# Design review: a nanobody against a bacterial TRAM domain-containing protein

Target sequence: MLRAVPHSARHDLILTLKSTGLRESIRLVGQRIDAFAHLRKLMGQPIHTLTQGKENTVLGFDGPTVLVATAKAPWGEPVEVADVQAALDRLSAGEEVEVTVESLGHRSAFVGAMLAQVPGAVVSKTRPRKVRIA

Starting nanobody: QVQLVESGGGLVQAGGSLRLSCAASGLTISSAFLGWFRQAPGKEREFVAAINANGRTTYADSVKGRFTISRDNSKNTQYLQMNSLKPEDTAVYYCAAIKVLRGYGGEIGRYWGQGTQVTVSS

Predicted complex (target, then binder):
């Protein structure tokens, strides 16, 4: 597998491949957007959903979930950070991501709003809403 | 160790008023998200009122216009003023706090009081 690589460089390359899991992550143009960091930056800021303009606010984290306040649940409802990360990875890979339950799960309105906060993101005028990096 | 202790519950006639207090220790409430919930026998705990660190308040539809949440940061205490009480307000009332834990990536702590009984007679 790594026969052309010096012994010392093999260790570094193997650790990189194992820790990230993917040369594809390295090849996918520009920075991977870390979902925890992205969500942490937005904590306490009222963010509006793309279709209905409903206010969502990131309250903080409880392990692998982010707690999201809405008008119906001002104390917060949990969203898996992994779901946000998966959507961010698709966006970073150049996909035009649909904001639908089929594409993003039943918290799609929140997840779509988080995608739209990525610098350079543009949102389609058509329905269903879609987000891409311009 | 965080403790939230409710007080001010009791028996009151319909149309009357009560003020619930929730004193916090081991937690500074000034940056916390604060709230009140209630649970009637045989029912699920339900949201009543919340106040965020910026002072923005939210109420369940069933209590809007009758209940007011507030806090006094100097006493580390939140309050629920309950006016125009109805028999359907009868429940155990719980105060709650959600606080972002300092120095750890936005992790939250969630804390509940032991509850105080409110009984509204017709």
């Amino acid at each position: 597998m790594l026969r052309a690589v010096p012994h010392s460089a093999r260790h570094d390359l193997i650790l990189t491949l194992k820790s990230t899991g993917l040369r594809e992550s390295i090849r996918l143009v520009g920075q991977r957007i870390d979902a925890f960091a992205h969500l942490r930056k937005l904590m306490g800021q009222p963010i509006h959903t793309l279709t209905q303009g409903k206010e969502n606010t990131v309250l903080g984290f409880d392990g692998p979930t982010v707690l999201v306040a809405t008008a119906k649940a001002p104390w917060g409802e949990p969203v898996e950070v992994a779901d946000v990360q998966a959507a961010l990875d698709r966006l970073s890979a150049g996909e035009e991501v649909e904001v639908t339950v089929e594409s993003l799960g039943h918290r799609s309105a929140f997840v779509g709003a988080m995608l739209a906060q990525v610098p350079g993101a543009v949102v389609s005028k058509t329905r269903p809403r879609k987000v891409r990096i311009a | 160790q965080v403790q939230l202790v409710e007080s001010g519950g009791g028996l009151v006639q319909a149309g009357g008023s009560l003020r619930l207090s929730c004193a916090a220790s081991g937690l500074t409430i000034s940056s916390a998200f604060l709230g009140w919930f209630r649970q009637a026998p045989g029912k699920e705990r339900e949201f009543v009122a919340a106040i965020n660190a910026n002072g923005r308040t939210t109420y369940a539809d069933s209590v809007k216009g009758r209940f007011t949440i507030s806090r006094d940061n100097s006493k580390n205490t939140q309050y629920l003023q309950m006016n125009s009480l109805k028999p359907e307000d009868t429940a155990v009332y719980y105060c709650a706090a959600i606080k972002v834990l300092r120095g750890y990536g936005g992790e939250i702590g969630r804390y509940w009081g032991q509850g105080t009984q409110v009984t509204v007679s017709s």

The site on this TRAM domain-containing protein comprised strand residues Glu55, Leu59 to Asp62 and Leu67, loop residues including Met43, Gly63, Pro74 and Trp75, and helical Arg40. The nanobody's CDR3 ran along the strand, pairing backbone to backbone with target Phe61, while binder Val100 rested on target Met43. Framework residues Phe37 and Phe47 met target Trp75 and Pro74, respectively. Numbering is sequential along each chain and follows no antibody scheme.

All structures and binding outcomes here were computed, and none came from an experiment. Each round was made from, and compared with, the best design up to that point, called the template. Changes always refer to the binder.

## CDR2 and target Pro74

Round 1 made T58S, at a CDR2 threonine that lay against target Pro74. Predicted binding was essentially unchanged, and the template was kept. Serine made the same contact, suggesting that the threonine's methyl group added little.

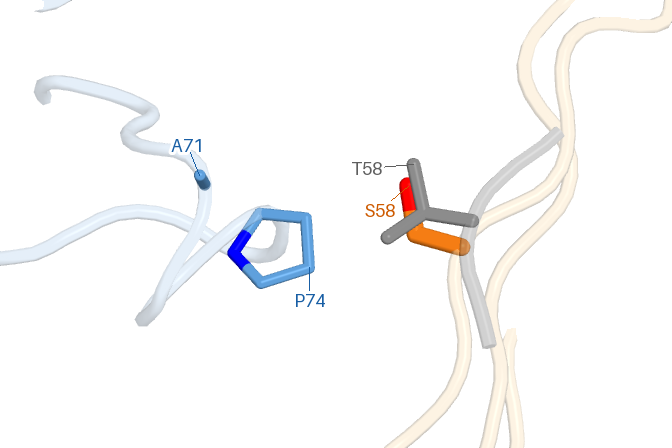
T58S beside target Ala71 and Pro74, with the old side chain in gray, the new one in orange and target residues in blue. These views use one predicted model apiece and draw its polar contacts as dashes; only those that persist from model to model count as bonds in the text.

## The CDR3 glycines

Round 2 tried G105I, where the glycine only grazed target Arg40 and Phe61. Predicted binding was reduced, so glycine stayed. The model could not place the variant reliably. A bulky hydrophobic group may have been a poor neighbor for the target's charged Arg40.

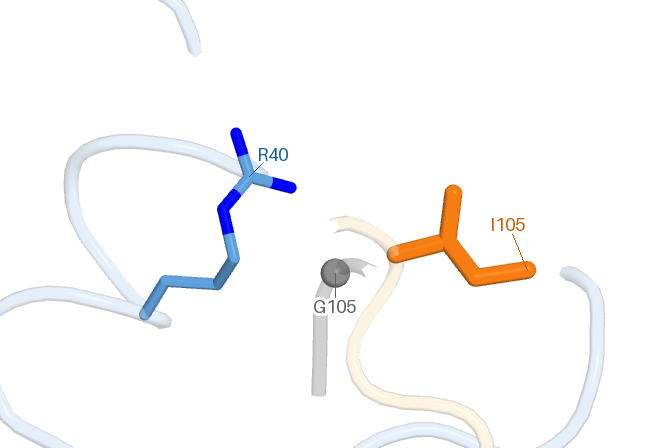
G105I with target Arg40.

Round 3 made G106L, at a glycine whose backbone hydrogen-bonded to that of target Phe61. By the model, this design was less likely to bind, and it was dropped. No dependable pose emerged. Backbone pairing brings two chains close together, and there may have been no room for leucine.

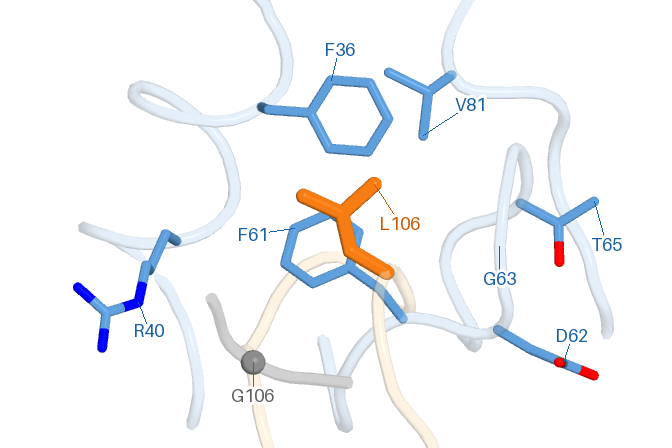
G106L laid onto the template's pose, among target residues including Phe36, Arg40, Phe61 and Asp62.

## CDR1 and CDR3 around the strand and Trp75

Round 4 introduced I29V, at a CDR1 residue with no consistent target contact. Predicted binding improved, and the variant became the template. Valine also made no lasting contact, while binder Arg110 stopped packing against target Leu67. The contacts did not explain the gain.

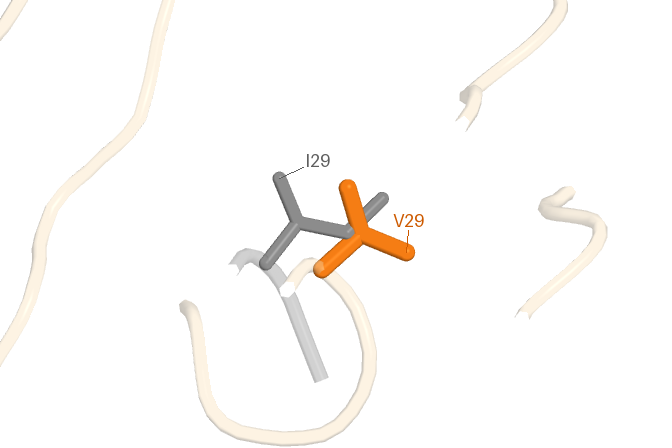
I29V, with no target residue near enough to be drawn.

Round 5 tested I98K, at a CDR3 isoleucine that leaned on target Trp75. Predicted binding was greatly reduced, and the change was set aside. The complex could not be modelled with confidence. In this template's surroundings, lysine may have disturbed hydrophobic packing without finding a partner for its charge.

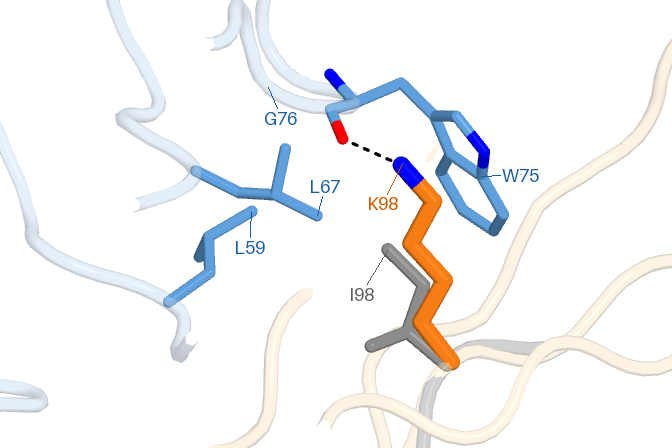
I98K near target Leu59, Leu67, Trp75 and Gly76.

Round 6 made G105W, at a glycine that by then formed a backbone hydrogen bond with target Arg40. The model rated the variant less likely to bind, and the template stood. Its placement was uncertain. As with isoleucine, hydrophobic bulk seemed ill suited to this position.

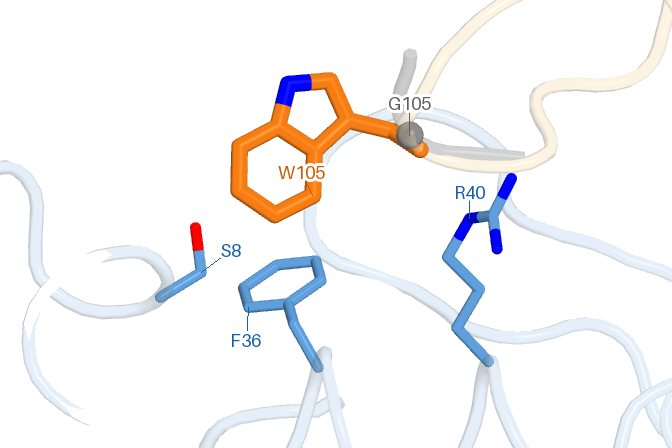
G105W with target Ser8, Phe36 and Arg40.

Round 7 tried R110P, at a CDR3 arginine that formed a salt bridge with target Asp62. The result was a large reduction in predicted binding, and arginine was retained. There was no reliable pose to inspect. Proline has no charge to offer and also restricts the backbone, so either effect could have contributed.

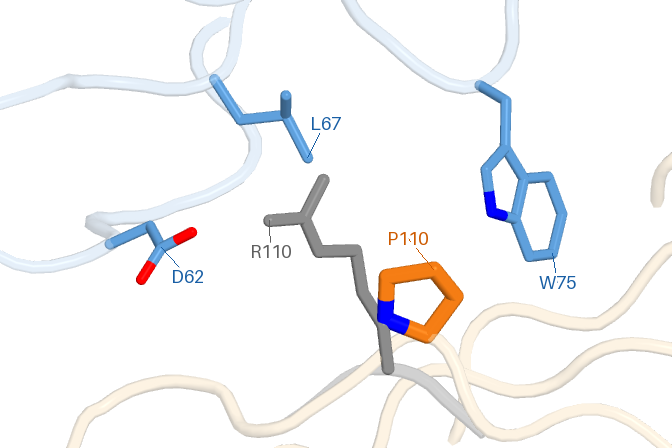
R110P superimposed on the template's pose, with target Asp62, Leu67 and Trp75.

Round 8 made I98R, again replacing the isoleucine against target Trp75. This design was far less likely to bind, by the model, and was discarded. It too lacked a trustworthy pose. Together with round 5, it suggested that this template could not accommodate a long, positive side chain here.

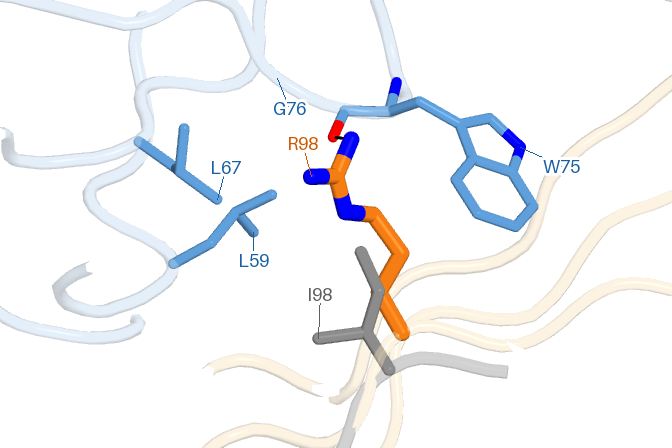
I98R near target Leu59, Leu67, Trp75 and Gly76.

Round 9 tested F33L, at a CDR1 phenylalanine that sat against target Leu59 and Trp75. Predicted binding was greatly improved, and the change joined I29V in the template. Leucine touched the same residues. The gain probably reflected fit, with a smaller, more flexible hydrophobic side chain settling against them more easily than a rigid ring.

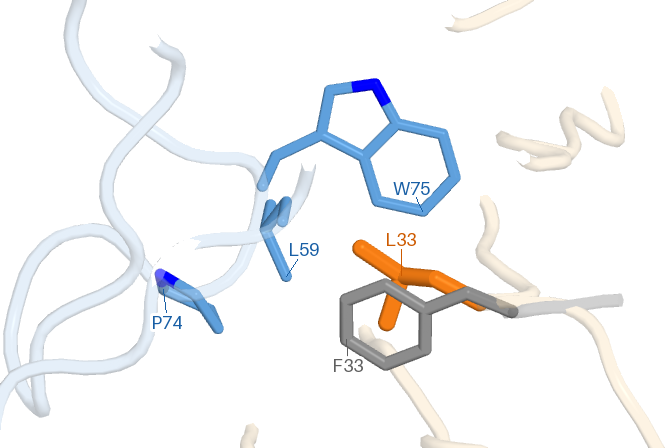
F33L with target Leu59, Pro74 and Trp75.

Round 10 made E107G in CDR3. The glutamate had packed against target Phe61 and hydrogen-bonded to the backbone of target Gly63, while lying near the like charge of target Asp62. Predicted binding was sharply reduced, so glutamate stayed. Glycine only brushed target Phe61. The lost packing and hydrogen bond, perhaps along with a floppier loop, apparently outweighed any relief from repulsion.

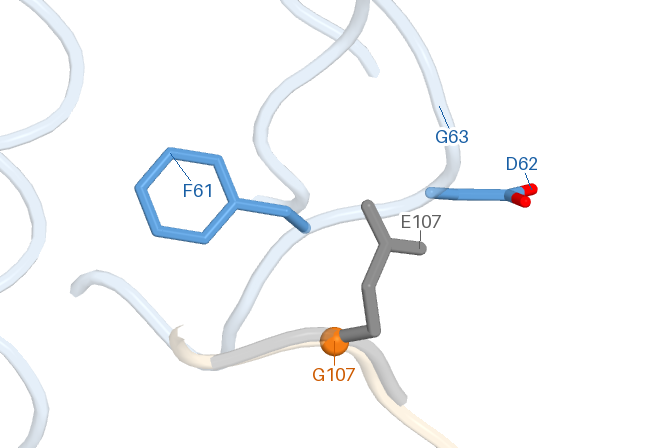
E107G beside target Phe61, Asp62 and Gly63.

## The binder face over Pro74, Trp75 and the strand

Round 11 combined T58S, I98K and Y104R. Binder Thr58 had touched target Pro74, binder Ile98 had touched target Trp75, and binder Tyr104 had no regular partner. Predicted binding improved, and all three changes entered the template.

Binder Ser58 kept the proline contact, and binder Arg104 found no stable partner. Binder Lys98 packed against target Trp75 and hydrogen-bonded to its backbone, while binder Ile108 gained contact with target Leu59. Lysine can lay its hydrocarbon stem on a ring while its amine reaches a carbonyl. Since I98K alone had greatly reduced predicted binding, context evidently mattered. The smaller binder Leu33 may have made room, or the accompanying changes may have helped, but no single change could be credited.

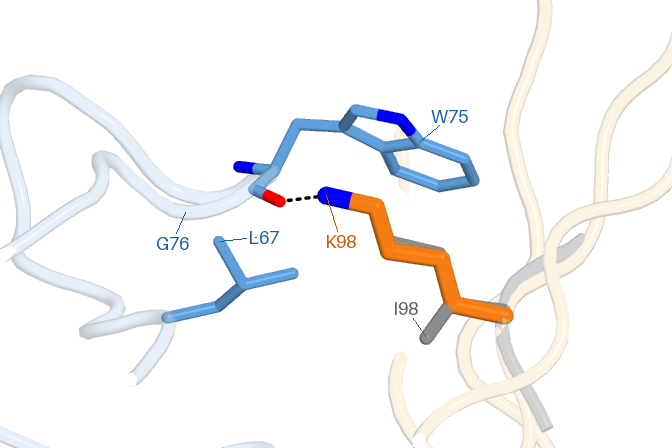
I98K, one of the combined changes, with target Leu67, Trp75 and Gly76.

Round 12 combined G35M, A96L and I108W. Binder Gly35 had skimmed target Trp75, and binder Ala96 had packed against it. Binder Ile108 had covered target Leu59, Gly60 and Leu67 and paired with the backbone of target Phe61. By the model, the variant was much less likely to bind, and none of the changes was kept.

The nanobody adopted a different pose. Its Met35 met target Gly44, its Leu96 had no persistent contact, and its Trp108 lay against target Glu55, Ala69, Thr70, Ala71 and Pro74. Enlarging all three residues probably overfilled the original interface, though their separate effects were unknown.

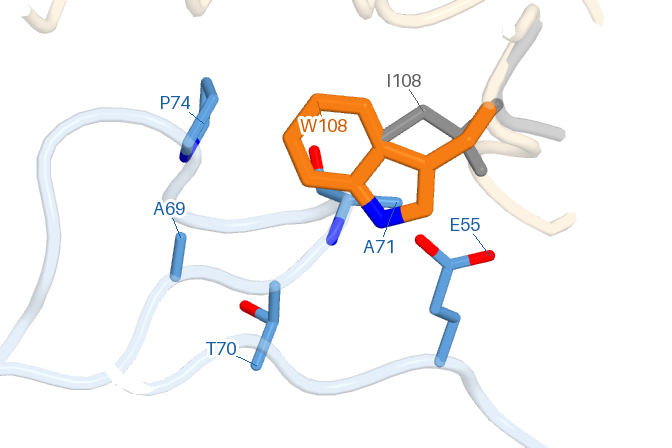
I108W with target Glu55, Ala69, Thr70, Ala71 and Pro74, the old binder laid onto the new pose.

## Polar contacts of CDR3 and CDR2

Round 13 tried G105Q, at the glycine with a backbone hydrogen bond to target Arg40. Predicted binding stayed about level, and the template kept glycine. The hydrogen bond survived, although binder Leu33 lost contact with target Leu59. Glycine was therefore not essential in this template, and a flexible polar side chain may have been easier to accept than the hydrophobic ones tried earlier.

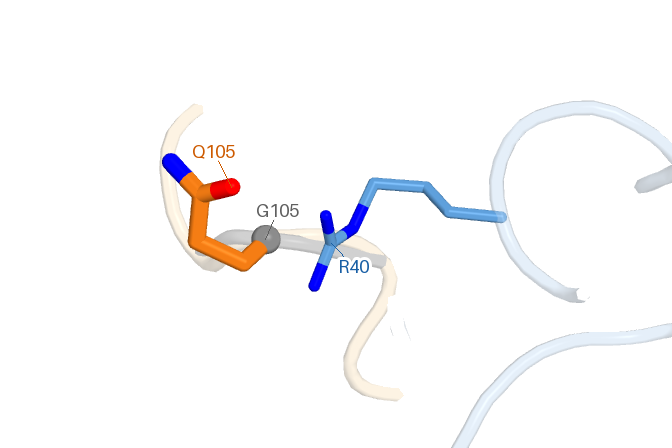
G105Q with target Arg40.

Round 14 applied E107G to the newer template, where the glutamate still touched target Phe61, bonded to target Gly63 and sat near target Asp62. Predicted binding was again greatly reduced, and the change was rejected. Glycine held no steady contact, and binder Ile108 lost its backbone bond to target Phe61. Binder Leu33 and Ala50 also parted from target Leu59 and Trp75, respectively. These wider losses suggested that the glutamate helped seat the whole binding face.

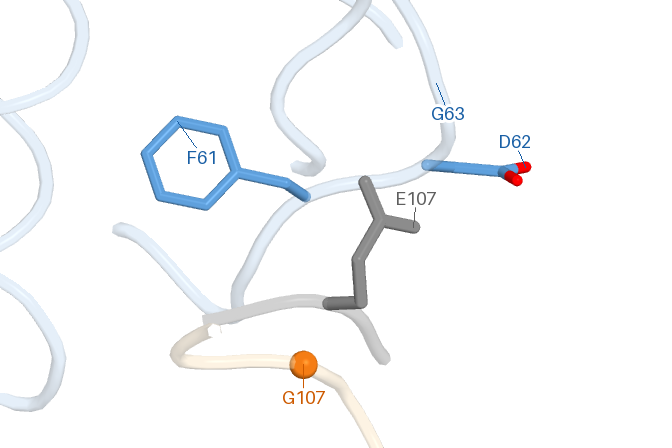
E107G with target Phe61, Asp62 and Gly63.

Round 15 combined R56N, A97R and K98M. Binder Arg56 had formed a salt bridge with target Glu55. Binder Ala97 had scarcely reached target Trp75, which binder Lys98 both packed against and hydrogen-bonded to. The model judged this design far less likely to bind, leaving the template in place. No pose could be assigned with confidence. Loss of the salt bridge, loss of the lysine's hydrogen bond and crowding by the new arginine were all plausible causes, and they could not be separated.

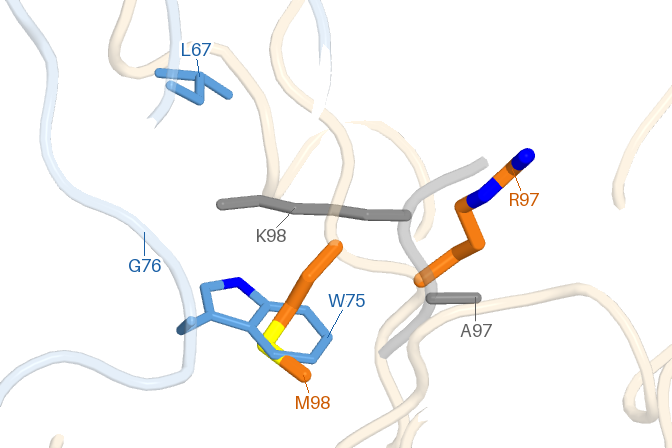
K98M and A97R laid onto the template's pose, near target Leu67, Trp75 and Gly76.

## The whole interface

The best design was the template from round 11, carrying I29V, F33L, T58S, I98K and Y104R. Its predicted binding was greatly improved over the start, and its interface was modelled with confidence.

Final nanobody: QVQLVESGGGLVQAGGSLRLSCAASGLTVSSALLGWFRQAPGKEREFVAAINANGRTSYADSVKGRFTISRDNSKNTQYLQMNSLKPEDTAVYYCAAKKVLRGRGGEIGRYWGQGTQVTVSS

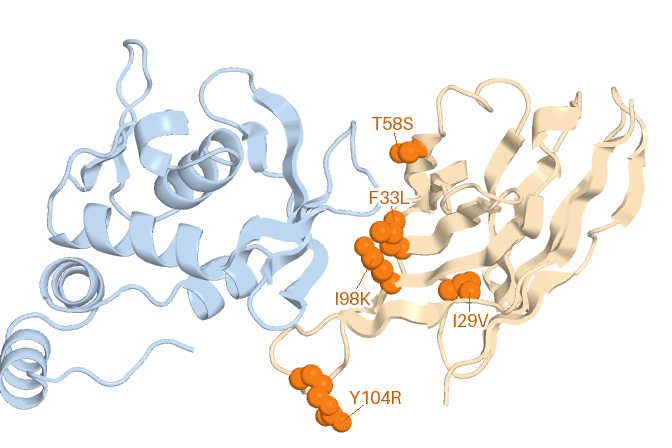
The final complex, with the target in pale blue, the binder in pale orange and side chains that differ from the start as orange spheres.

The predictions favored a binder that paired with the target's strand and fitted closely around its Trp75. Along the strand, that meant glycine at binder position 106 and isoleucine at 108, both bonded to the backbone of target Phe61, with glutamate between them despite the nearby negative charge. Binder Arg56 and Arg110 supplied positive partners for target Glu55 and Asp62.

Around target Trp75, the model preferred leucine to phenylalanine at binder position 33, alongside the binder's aromatic Phe37 and small Ala50 and Ala96. Binder position 98 took isoleucine, or lysine in the company of F33L, T58S and Y104R. Serine and threonine served equally at binder position 58, and valine was favored at 29 without direct contact.

The predictions argued against bulky hydrophobic residues at binder positions 105 and 106, glycine at 107, proline at 110, and enlarging 35, 96 and 108 together. They also disfavored the combination of R56N, A97R and K98M, and a positive charge introduced alone at 98 while binder Phe33 remained.